# Shaping a nanobody against Gp437

The binder, a 112-residue nanobody, covers a mostly helical surface of Gp437, where hydrophobic side chains lie among lysines, amides and acidic residues. All structures and outcomes here are model predictions, and experiments might show something different.

Target sequence: MHYEETKKDLFTLPTDYVLAHCIATDARMGAGIAVEFAKRYGGLRPKLQNMDLAIGDVILYKKNILTHQVLNLITKKYSTGKPTRDSFNQTILNLKKVVLENNIKKIGMPLIGSGLDRLSWSESRNFIQETFKDIDVEIIVCKL

Starting nanobody: EVQLVESGGGLVQAGGSLRLSCVASGITVRTAVLAWYRQPPGNERDWVATIFLSNTAYADSVKGRFTVSRDNAKNTLYLQMNSLEPEDTATYYCWDYSNRIWGQGTLVTVSS

This is the structural model for those sequences.
């Protein structure tokens, strides 16, 4: 695994990076960085809203070869709520399975679980690094 | 057809130990994302632990007391529960994330 945190706009990463973010089962995508994902990847929100989503789900979305694929991490039940450390960690383990199944080699993400979701970034980072340390993947965390 | 069958529940005194088993068919336990959940009487199901390959994650309420593991040859998921407390009283379920399949559950009762 290669891990990097950098000051960069997540959406400027090359399109061979799969972009990850956290959302709720209701898939409202109405606050934080989820607004940008809904705006930039047309069809994403309606597709997710038509699914029976549960905490722990990881949904890979691909519109076409010219845009990033998106990993949607379902870490909380309602968009007005917050994830727990428990819901976050179980979702990260399921993310590893999706990454391996789809042969994903390059992942870009914001400080997932932080900000509006109120989880400690240092704890989330440590769990991500431990989970992915034994597989061939590049993870770039983009912060502004 | 994917099927999960839990066993090993029973009555145990506080401070005691139990090992639960979840025998799987229709999936390969070695490569599955599997979890234990529990449902206390009159409450919703709560996540307990998840295992995938060499990685595990635990609910804060069970860390250091419970250990999730598997036996690939028997296609079986285990939950070793130590230092049991009355608050651990629940029906315990195994869960397969990929197929969204629950087992039927096994009851654990911890008496004081």
């Amino acid at each position: 695994m290669h891990y990097e945190e950098t000051k960069k706009d997540l959406f400027t990463l090359p399109t061979d990076y799969v972009l990850a973010h956290c959302i709720a089962t209701d898939a409202r995508m109405g606050a934080g960085i989820a607004v940008e994902f809904a705006k930039r990847y047309g069809g994403l929100r309606p597709k997710l809203q038509n699914m029976d989503l549960a905490i722990g789900d990881v949904i890979l979305y691909k519109k076409n070869i010219l845009t990033h694929q998106v990993l949607n991490l379902i870490t909380k039940k309602y968009s007005t709520g917050k994830p727990t450390r428990d819901s976050f960690n179980q979702t990260i383990l399921n993310l590893k399975k999706v990454v391996l199944e789809n042969n994903i080699k390059k992942i870009g993400m914001p400080l997932i679980g932080s900000g509006l979701d109120r989880l400690s970034w240092s704890e989330s980072r440590n769990f991500i690094q431990e989970t992915f340390k034994d597989i061939d993947v590049e993870i770039i965390v983009c912060k502004l | 057809e994917v099927q999960l069958v839990e066993s090993g529940g029973g009555l145990v005194q506080a401070g005691g130990s139990l090992r639960l088993s979840c025998v799987a068919s229709g999936i390969t336990v070695r490569t599955a994302v599997l979890a234990w959940y529990r449902q206390p009487p009159g409450n919703e199901r709560d996540w307990v632990a998840t295992i995938f390959l060499s990685n595990t994650a635990y609910a804060d309420s069970v860390k250091g007391r419970f250990t999730v593991s598997r036996d690939n040859a028997k296609n079986t998921l285990y939950l070793q529960m130590n230092s049991l407390e009355p608050e651990d009283t629940a029906t315990y379920y195994c869960w397969d994330y990929s197929n969204r399949i629950w087992g039927q559950g096994t009851l654990v009762t911890v008496s004081s």

Numbering runs sequentially along each chain, without an antibody scheme. The nanobody uses its binding loops, CDR1, CDR2 and CDR3, and part of its framework. Each variant is compared with the incumbent, the best design so far.

## 1. Glutamine in place of Ser98

How does glutamine in place of Ser98 alter the way the binder recognises the target?

Prediction: Recognition worsens sharply.

This CDR3 serine only grazes the target's Lys97. Glutamine is longer and still uncharged, so it may add bulk without adding much attraction. The variant has no reliable pose against which to check that idea.

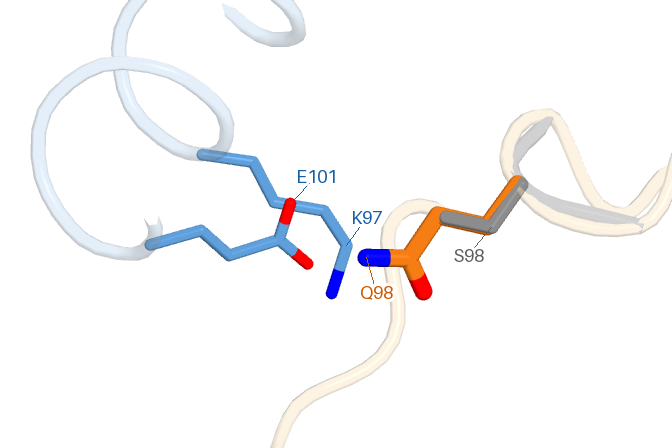
Glutamine (orange) in place of Ser98 (gray), laid onto the incumbent's pose, with target Lys97 and Glu101 (blue). The close-ups each come from a single predicted structure, whose polar contacts are dashed; only those that persist from model to model count as bonds in the text.

## 2. Isoleucine in place of Ala57

Would isoleucine in place of Ala57 hurt the binder's predicted grip?

Prediction: No, it would improve it.

In CDR2, alanine rests against the target's Leu93 and Phe127. Isoleucine keeps both and also reaches Asn89 and Gln90, probably filling this partly hydrophobic spot more completely. The binder's Asn55 leaves target Thr131, while its Asp60 is no longer near the similarly charged target Asp86. Ile57 is carried forward.

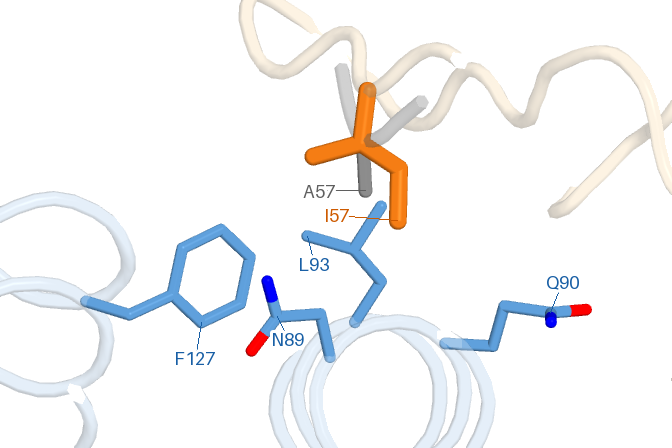
Isoleucine in place of Ala57, with target Asn89, Gln90, Leu93 and Phe127.

## 3. Aspartate in place of Ser98

Would swapping the incumbent for a variant with aspartate in place of Ser98 improve our design?

Prediction: Yes, a large improvement.

Where serine hardly met the target's Lys97, aspartate lies against it and forms a salt bridge. That pairing seems to outweigh the nearby negative charge of target Glu101. The binder's Thr50 and Ser54 also gain hydrogen bonds to target Gln90 and Asp134, respectively, although its Tyr37 loses one to Gln90. Asp98 joins the incumbent.

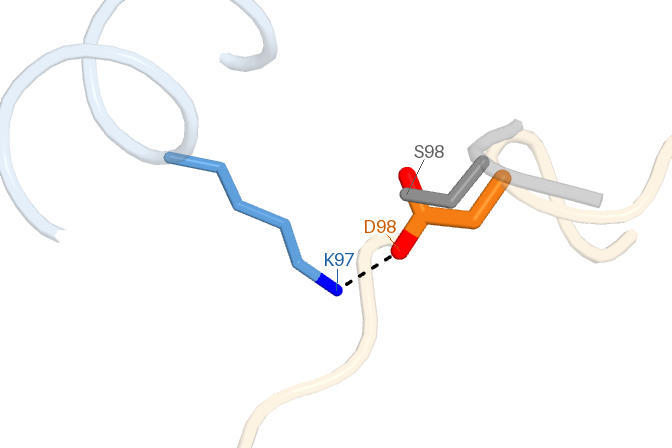
Aspartate in place of Ser98, with target Lys97.

## 4. Phenylalanine in place of Ile57

What does phenylalanine in place of Ile57 do to recognition?

Prediction: Recognition becomes much poorer.

The ring still meets the target's Leu93 and Phe127, but trades Asn89 and Gln90 for Glu130 and Thr131. Among other shifts, the binder's Val33 comes off target Lys97, and its Trp47 off target Asp86. A ring may be too bulky to sit where isoleucine does.

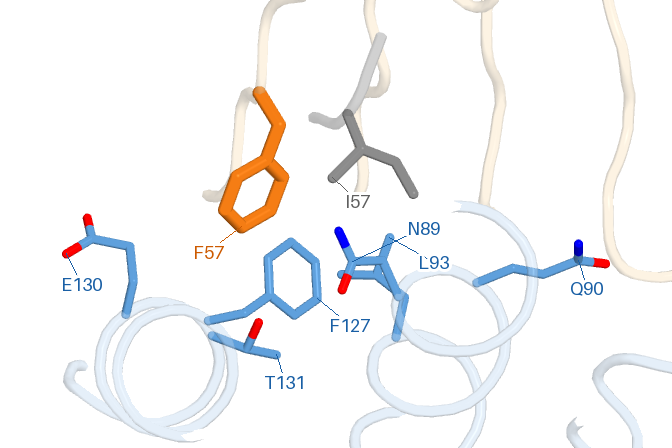
Phenylalanine in place of Ile57, with target Asn89, Gln90, Leu93, Phe127, Glu130 and Thr131.

## 5. Aspartate in place of Ile57

Would aspartate in place of Ile57 weaken the modelled hold on the target?

Prediction: Yes, severely.

No dependable pose emerges. Isoleucine lies against the target's Leu93 and Phe127, and a carboxylate there would probably give up water without finding a compensating charge.

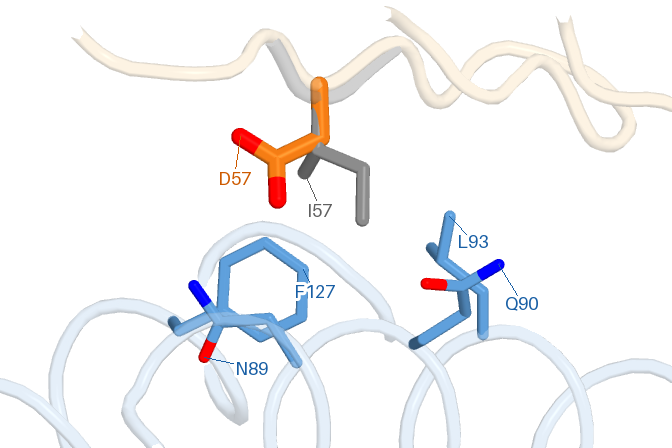
Aspartate in place of Ile57, laid onto the incumbent's pose, with target Asn89, Gln90, Leu93 and Phe127.

## 6. Aspartate in place of Leu53

Would aspartate in place of the binder's Leu53 be an advance on the incumbent?

Prediction: No, it is a lateral change.

This CDR2 leucine only brushes the target's Lys96 and Leu100. Aspartate settles against Lys96 and makes a salt bridge, but the binder's Thr50 and Ser54 lose their hydrogen bonds, while its Tyr37 regains one. The gains and losses may roughly cancel. The incumbent keeps leucine.

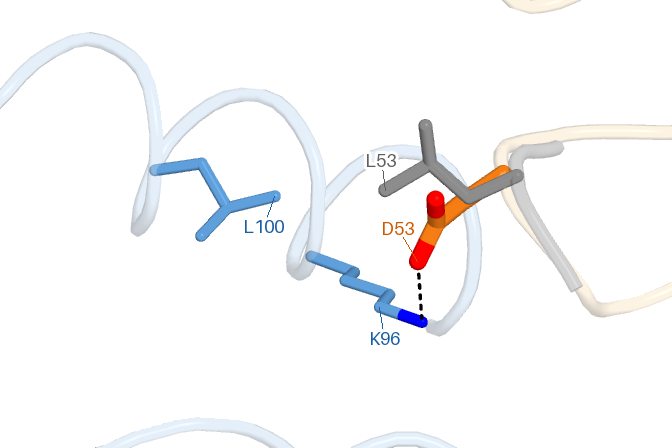
Aspartate in place of the binder's Leu53, with target Lys96 and Leu100.

## 7. Arginine in place of Asn55

How does recognition respond to arginine in place of Asn55?

Prediction: It deteriorates greatly.

This CDR2 asparagine touches the target's Leu93 and Thr131 and hydrogen-bonds to Lys96. Arginine would put a long, positive side chain beside that lysine. Repulsion and crowding are both plausible, though the variant's placement is too uncertain to tell.

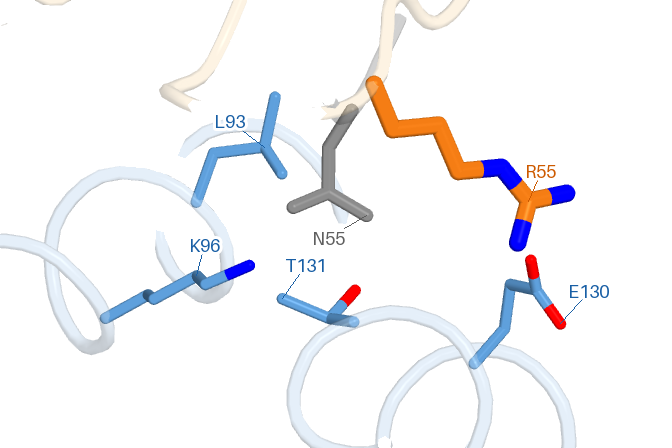
Arginine in place of Asn55, laid onto the incumbent's pose, with target Leu93, Lys96, Glu130 and Thr131.

## 8. Valine in place of Thr50

Would valine in place of Thr50 loosen the predicted grip?

Prediction: Yes, by a wide margin.

Threonine, in CDR2, hydrogen-bonds to the target's Gln90 and leans on Leu93. Valine has nearly the same shape but no hydroxyl. The binder adopts a different pose, with valine against target Phe127, which suggests that a small polar group here helps position it.

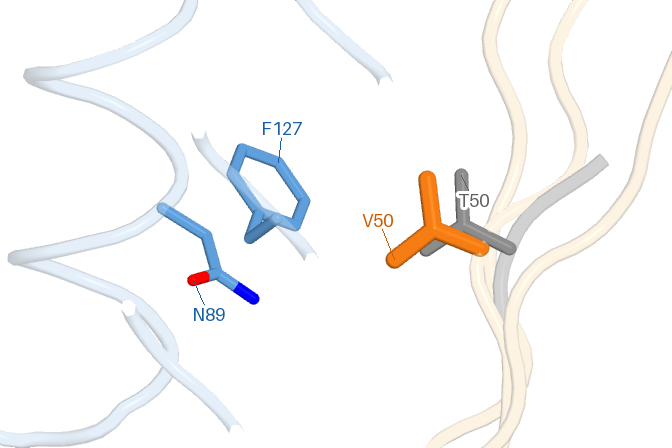
Valine in place of Thr50, the incumbent laid onto the variant's pose, with target Asn89 and Phe127.

## 9. Glutamate in place of Asp98

Would trading the incumbent for glutamate in place of Asp98 improve the design?

Prediction: No, it is a major setback.

Glutamate keeps the salt bridge to the target's Lys97 but loses aspartate's close packing against it, and the binder sits differently. Taken with the serine and glutamine results, this suggests that the position needs both a negative charge and a short reach.

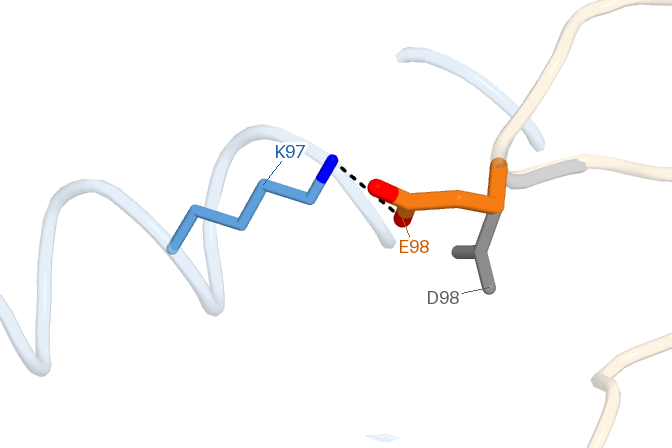
Glutamate in place of Asp98, the incumbent laid onto the variant's pose, with target Lys97.

## 10. Phenylalanine in place of Leu53

How does phenylalanine in place of the binder's Leu53 affect recognition?

Prediction: Recognition falls off steeply.

Leucine makes only glancing contact with the target's Lys96 and Leu100, yet the ring leaves the binder without a trustworthy pose. Since aspartate is tolerated, bulk may be the problem, but the contacts do not explain so large an effect.

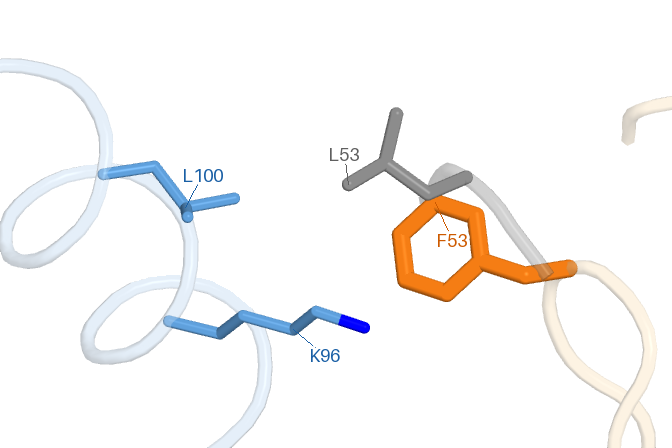
Phenylalanine in place of the binder's Leu53, with target Lys96 and Leu100.

## 11. Alanine in place of Arg100

Would alanine in place of Arg100 harm predicted binding?

Prediction: Yes, it would weaken it greatly.

This CDR3 arginine forms salt bridges with the target's Asp52 and Asp57 and hydrogen-bonds to the backbone of Asp52. Alanine can do none of this, and no convincing pose remains. Arginine appears to anchor the binder to this acidic patch.

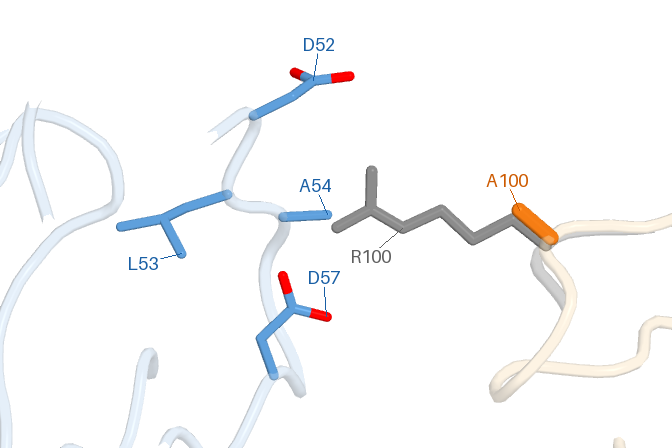
Alanine in place of Arg100, laid onto the incumbent's pose, with target Asp52, Leu53, Ala54 and Asp57.

## 12. Leucine in place of Val33

Would a variant with leucine in place of Val33 outdo the incumbent?

Prediction: Yes, it is an improvement.

Valine, in CDR1, rests on the target's Lys97. Leucine extends further, adding Leu93 and Asn94. The wider packing seems to repay the loss of hydrogen bonds from the binder's Thr31 to target Lys97 and from its Thr50 to target Gln90. That particular Thr50 bond is therefore dispensable in this setting. Leu33 is carried forward.

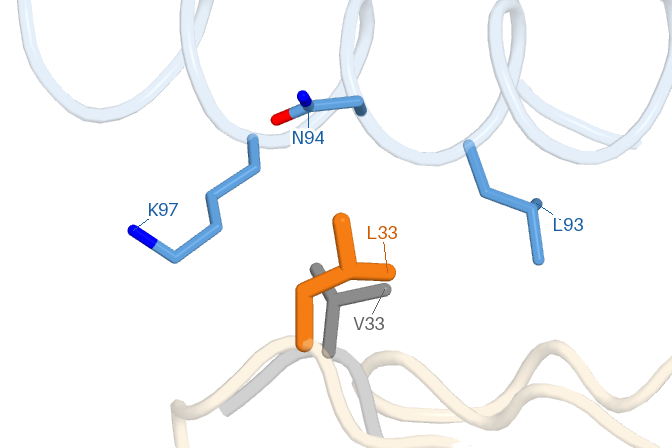
Leucine in place of Val33, with target Leu93, Asn94 and Lys97.

## 13. Proline in place of Leu33

How does proline in place of Leu33 change recognition?

Prediction: Recognition worsens.

Leucine spans the target's Leu93, Asn94 and Lys97, whereas proline just skims Leu93, in an altered pose. Its compact ring probably lacks the reach, and may also strain the backbone.

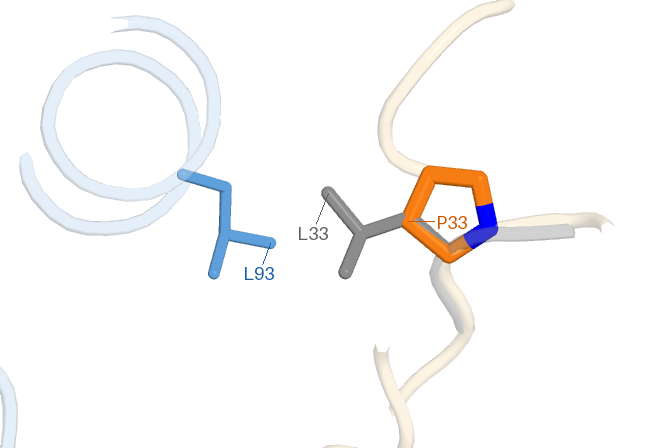
Proline in place of Leu33, the incumbent laid onto the variant's pose, with target Leu93.

## 14. Glutamine in place of Phe52

Would glutamine in place of Phe52 cost the binder some of its expected grip?

Prediction: Yes, a great deal of it.

This CDR2 ring lies across the target's Lys96, Lys97 and Leu100. Lysine's charged tip sits on a hydrocarbon stem, so together these residues can offer a greasy surface. A flexible, polar glutamine probably covers it poorly, and the variant cannot be placed with confidence.

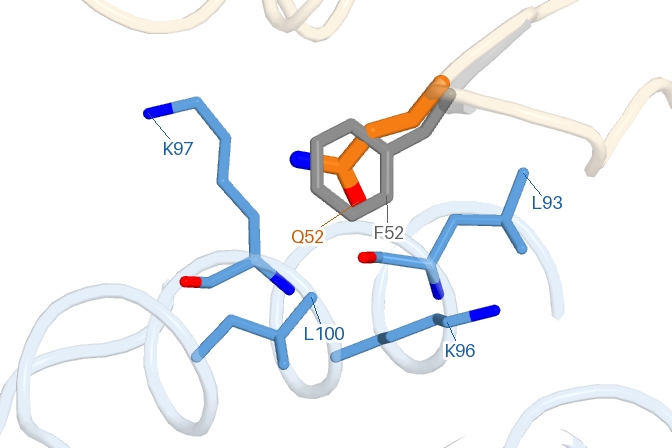
Glutamine in place of Phe52, laid onto the incumbent's pose, with target Leu93, Lys96, Lys97 and Leu100.

## 15. Histidine in place of Phe52

Would replacing the incumbent with histidine in place of Phe52 move the design forward?

Prediction: No, it is a large step back.

Histidine holds on to the target's Lys97 but loses Lys96 and Leu100, and the binder's Ser54 loses its hydrogen bond to target Asp134. A smaller, more polar ring appears unable to stand in for phenylalanine.

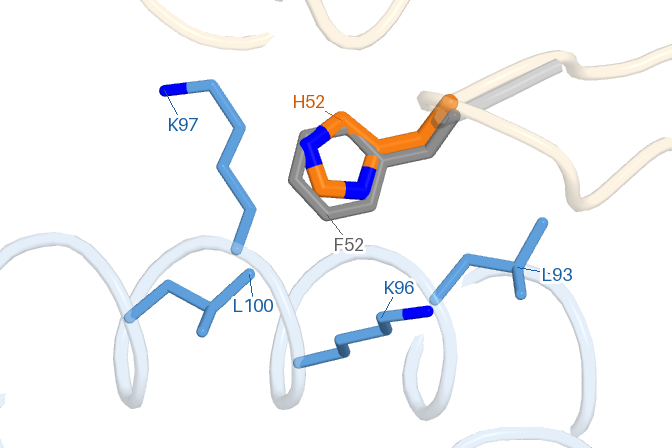
Histidine in place of Phe52, with target Leu93, Lys96, Lys97 and Leu100.

## 16. Serine in place of Phe52

What happens to recognition with serine in place of Phe52?

Prediction: It becomes far worse.

Serine gives up all of the ring's contacts and scarcely reaches the target's Leu93. The binder's Ser54 switches its hydrogen bond from target Asp134 to Lys96, and its Asn55 loses its own bond to that lysine. As with glutamine and histidine, lost hydrophobic coverage is the likely cause.

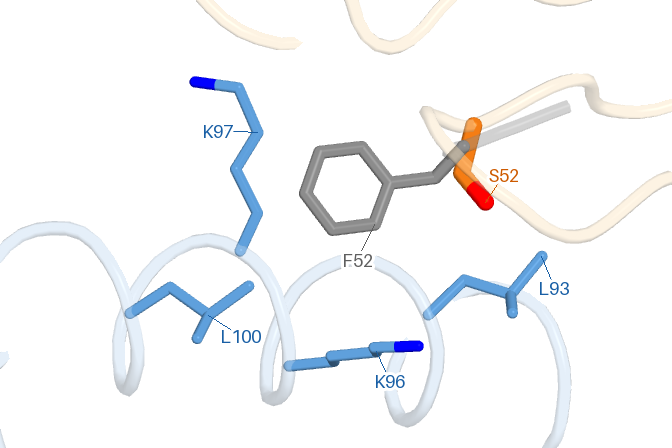
Serine in place of Phe52, with target Leu93, Lys96, Lys97 and Leu100.

## What Gp437 wants from a binder

The best design has leucine in place of Val33, isoleucine in place of Ala57 and aspartate in place of Ser98. It is predicted to bind far better than the starting nanobody, with a confidently modelled interface.

Final nanobody: EVQLVESGGGLVQAGGSLRLSCVASGITVRTALLAWYRQPPGNERDWVATIFLSNTIYADSVKGRFTVSRDNAKNTLYLQMNSLEPEDTATYYCWDYDNRIWGQGTLVTVSS

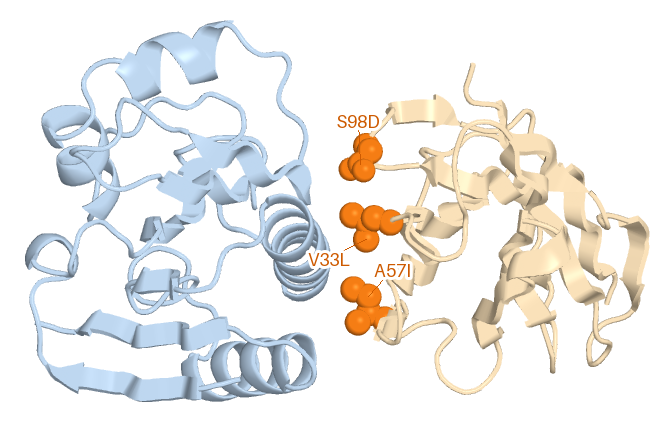
The final complex, with the target pale blue, the binder pale orange and the side chains that differ from the start as orange spheres.

The predictions favor well-fitted hydrophobic side chains along the target's helices. The binder's Leu33 and Ile57 both meet target Leu93, with Ile57 also covering Phe127, while its Phe52 lies over target Lys96, Lys97 and Leu100.

Around this core, they favor a short acid at binder position 98 for target Lys97, and arginine at binder position 100 for target Asp52 and Asp57. Small polar side chains suit binder positions 50 and 55. The binder's Trp47 and Tyr97 contact target Gln90 and its Ser54 bonds to target Asp134, but none of these is varied here.

In the binder, the predictions argue against phenylalanine at 53 or 57, an acid at 57, proline at 33, valine at 50, arginine at 55, longer side chains at 98, smaller polar replacements for Phe52 and trimming Arg100. A salt bridge alone is no guarantee of a predicted gain: it seems to help only when the side chain fits and the surrounding interface holds together.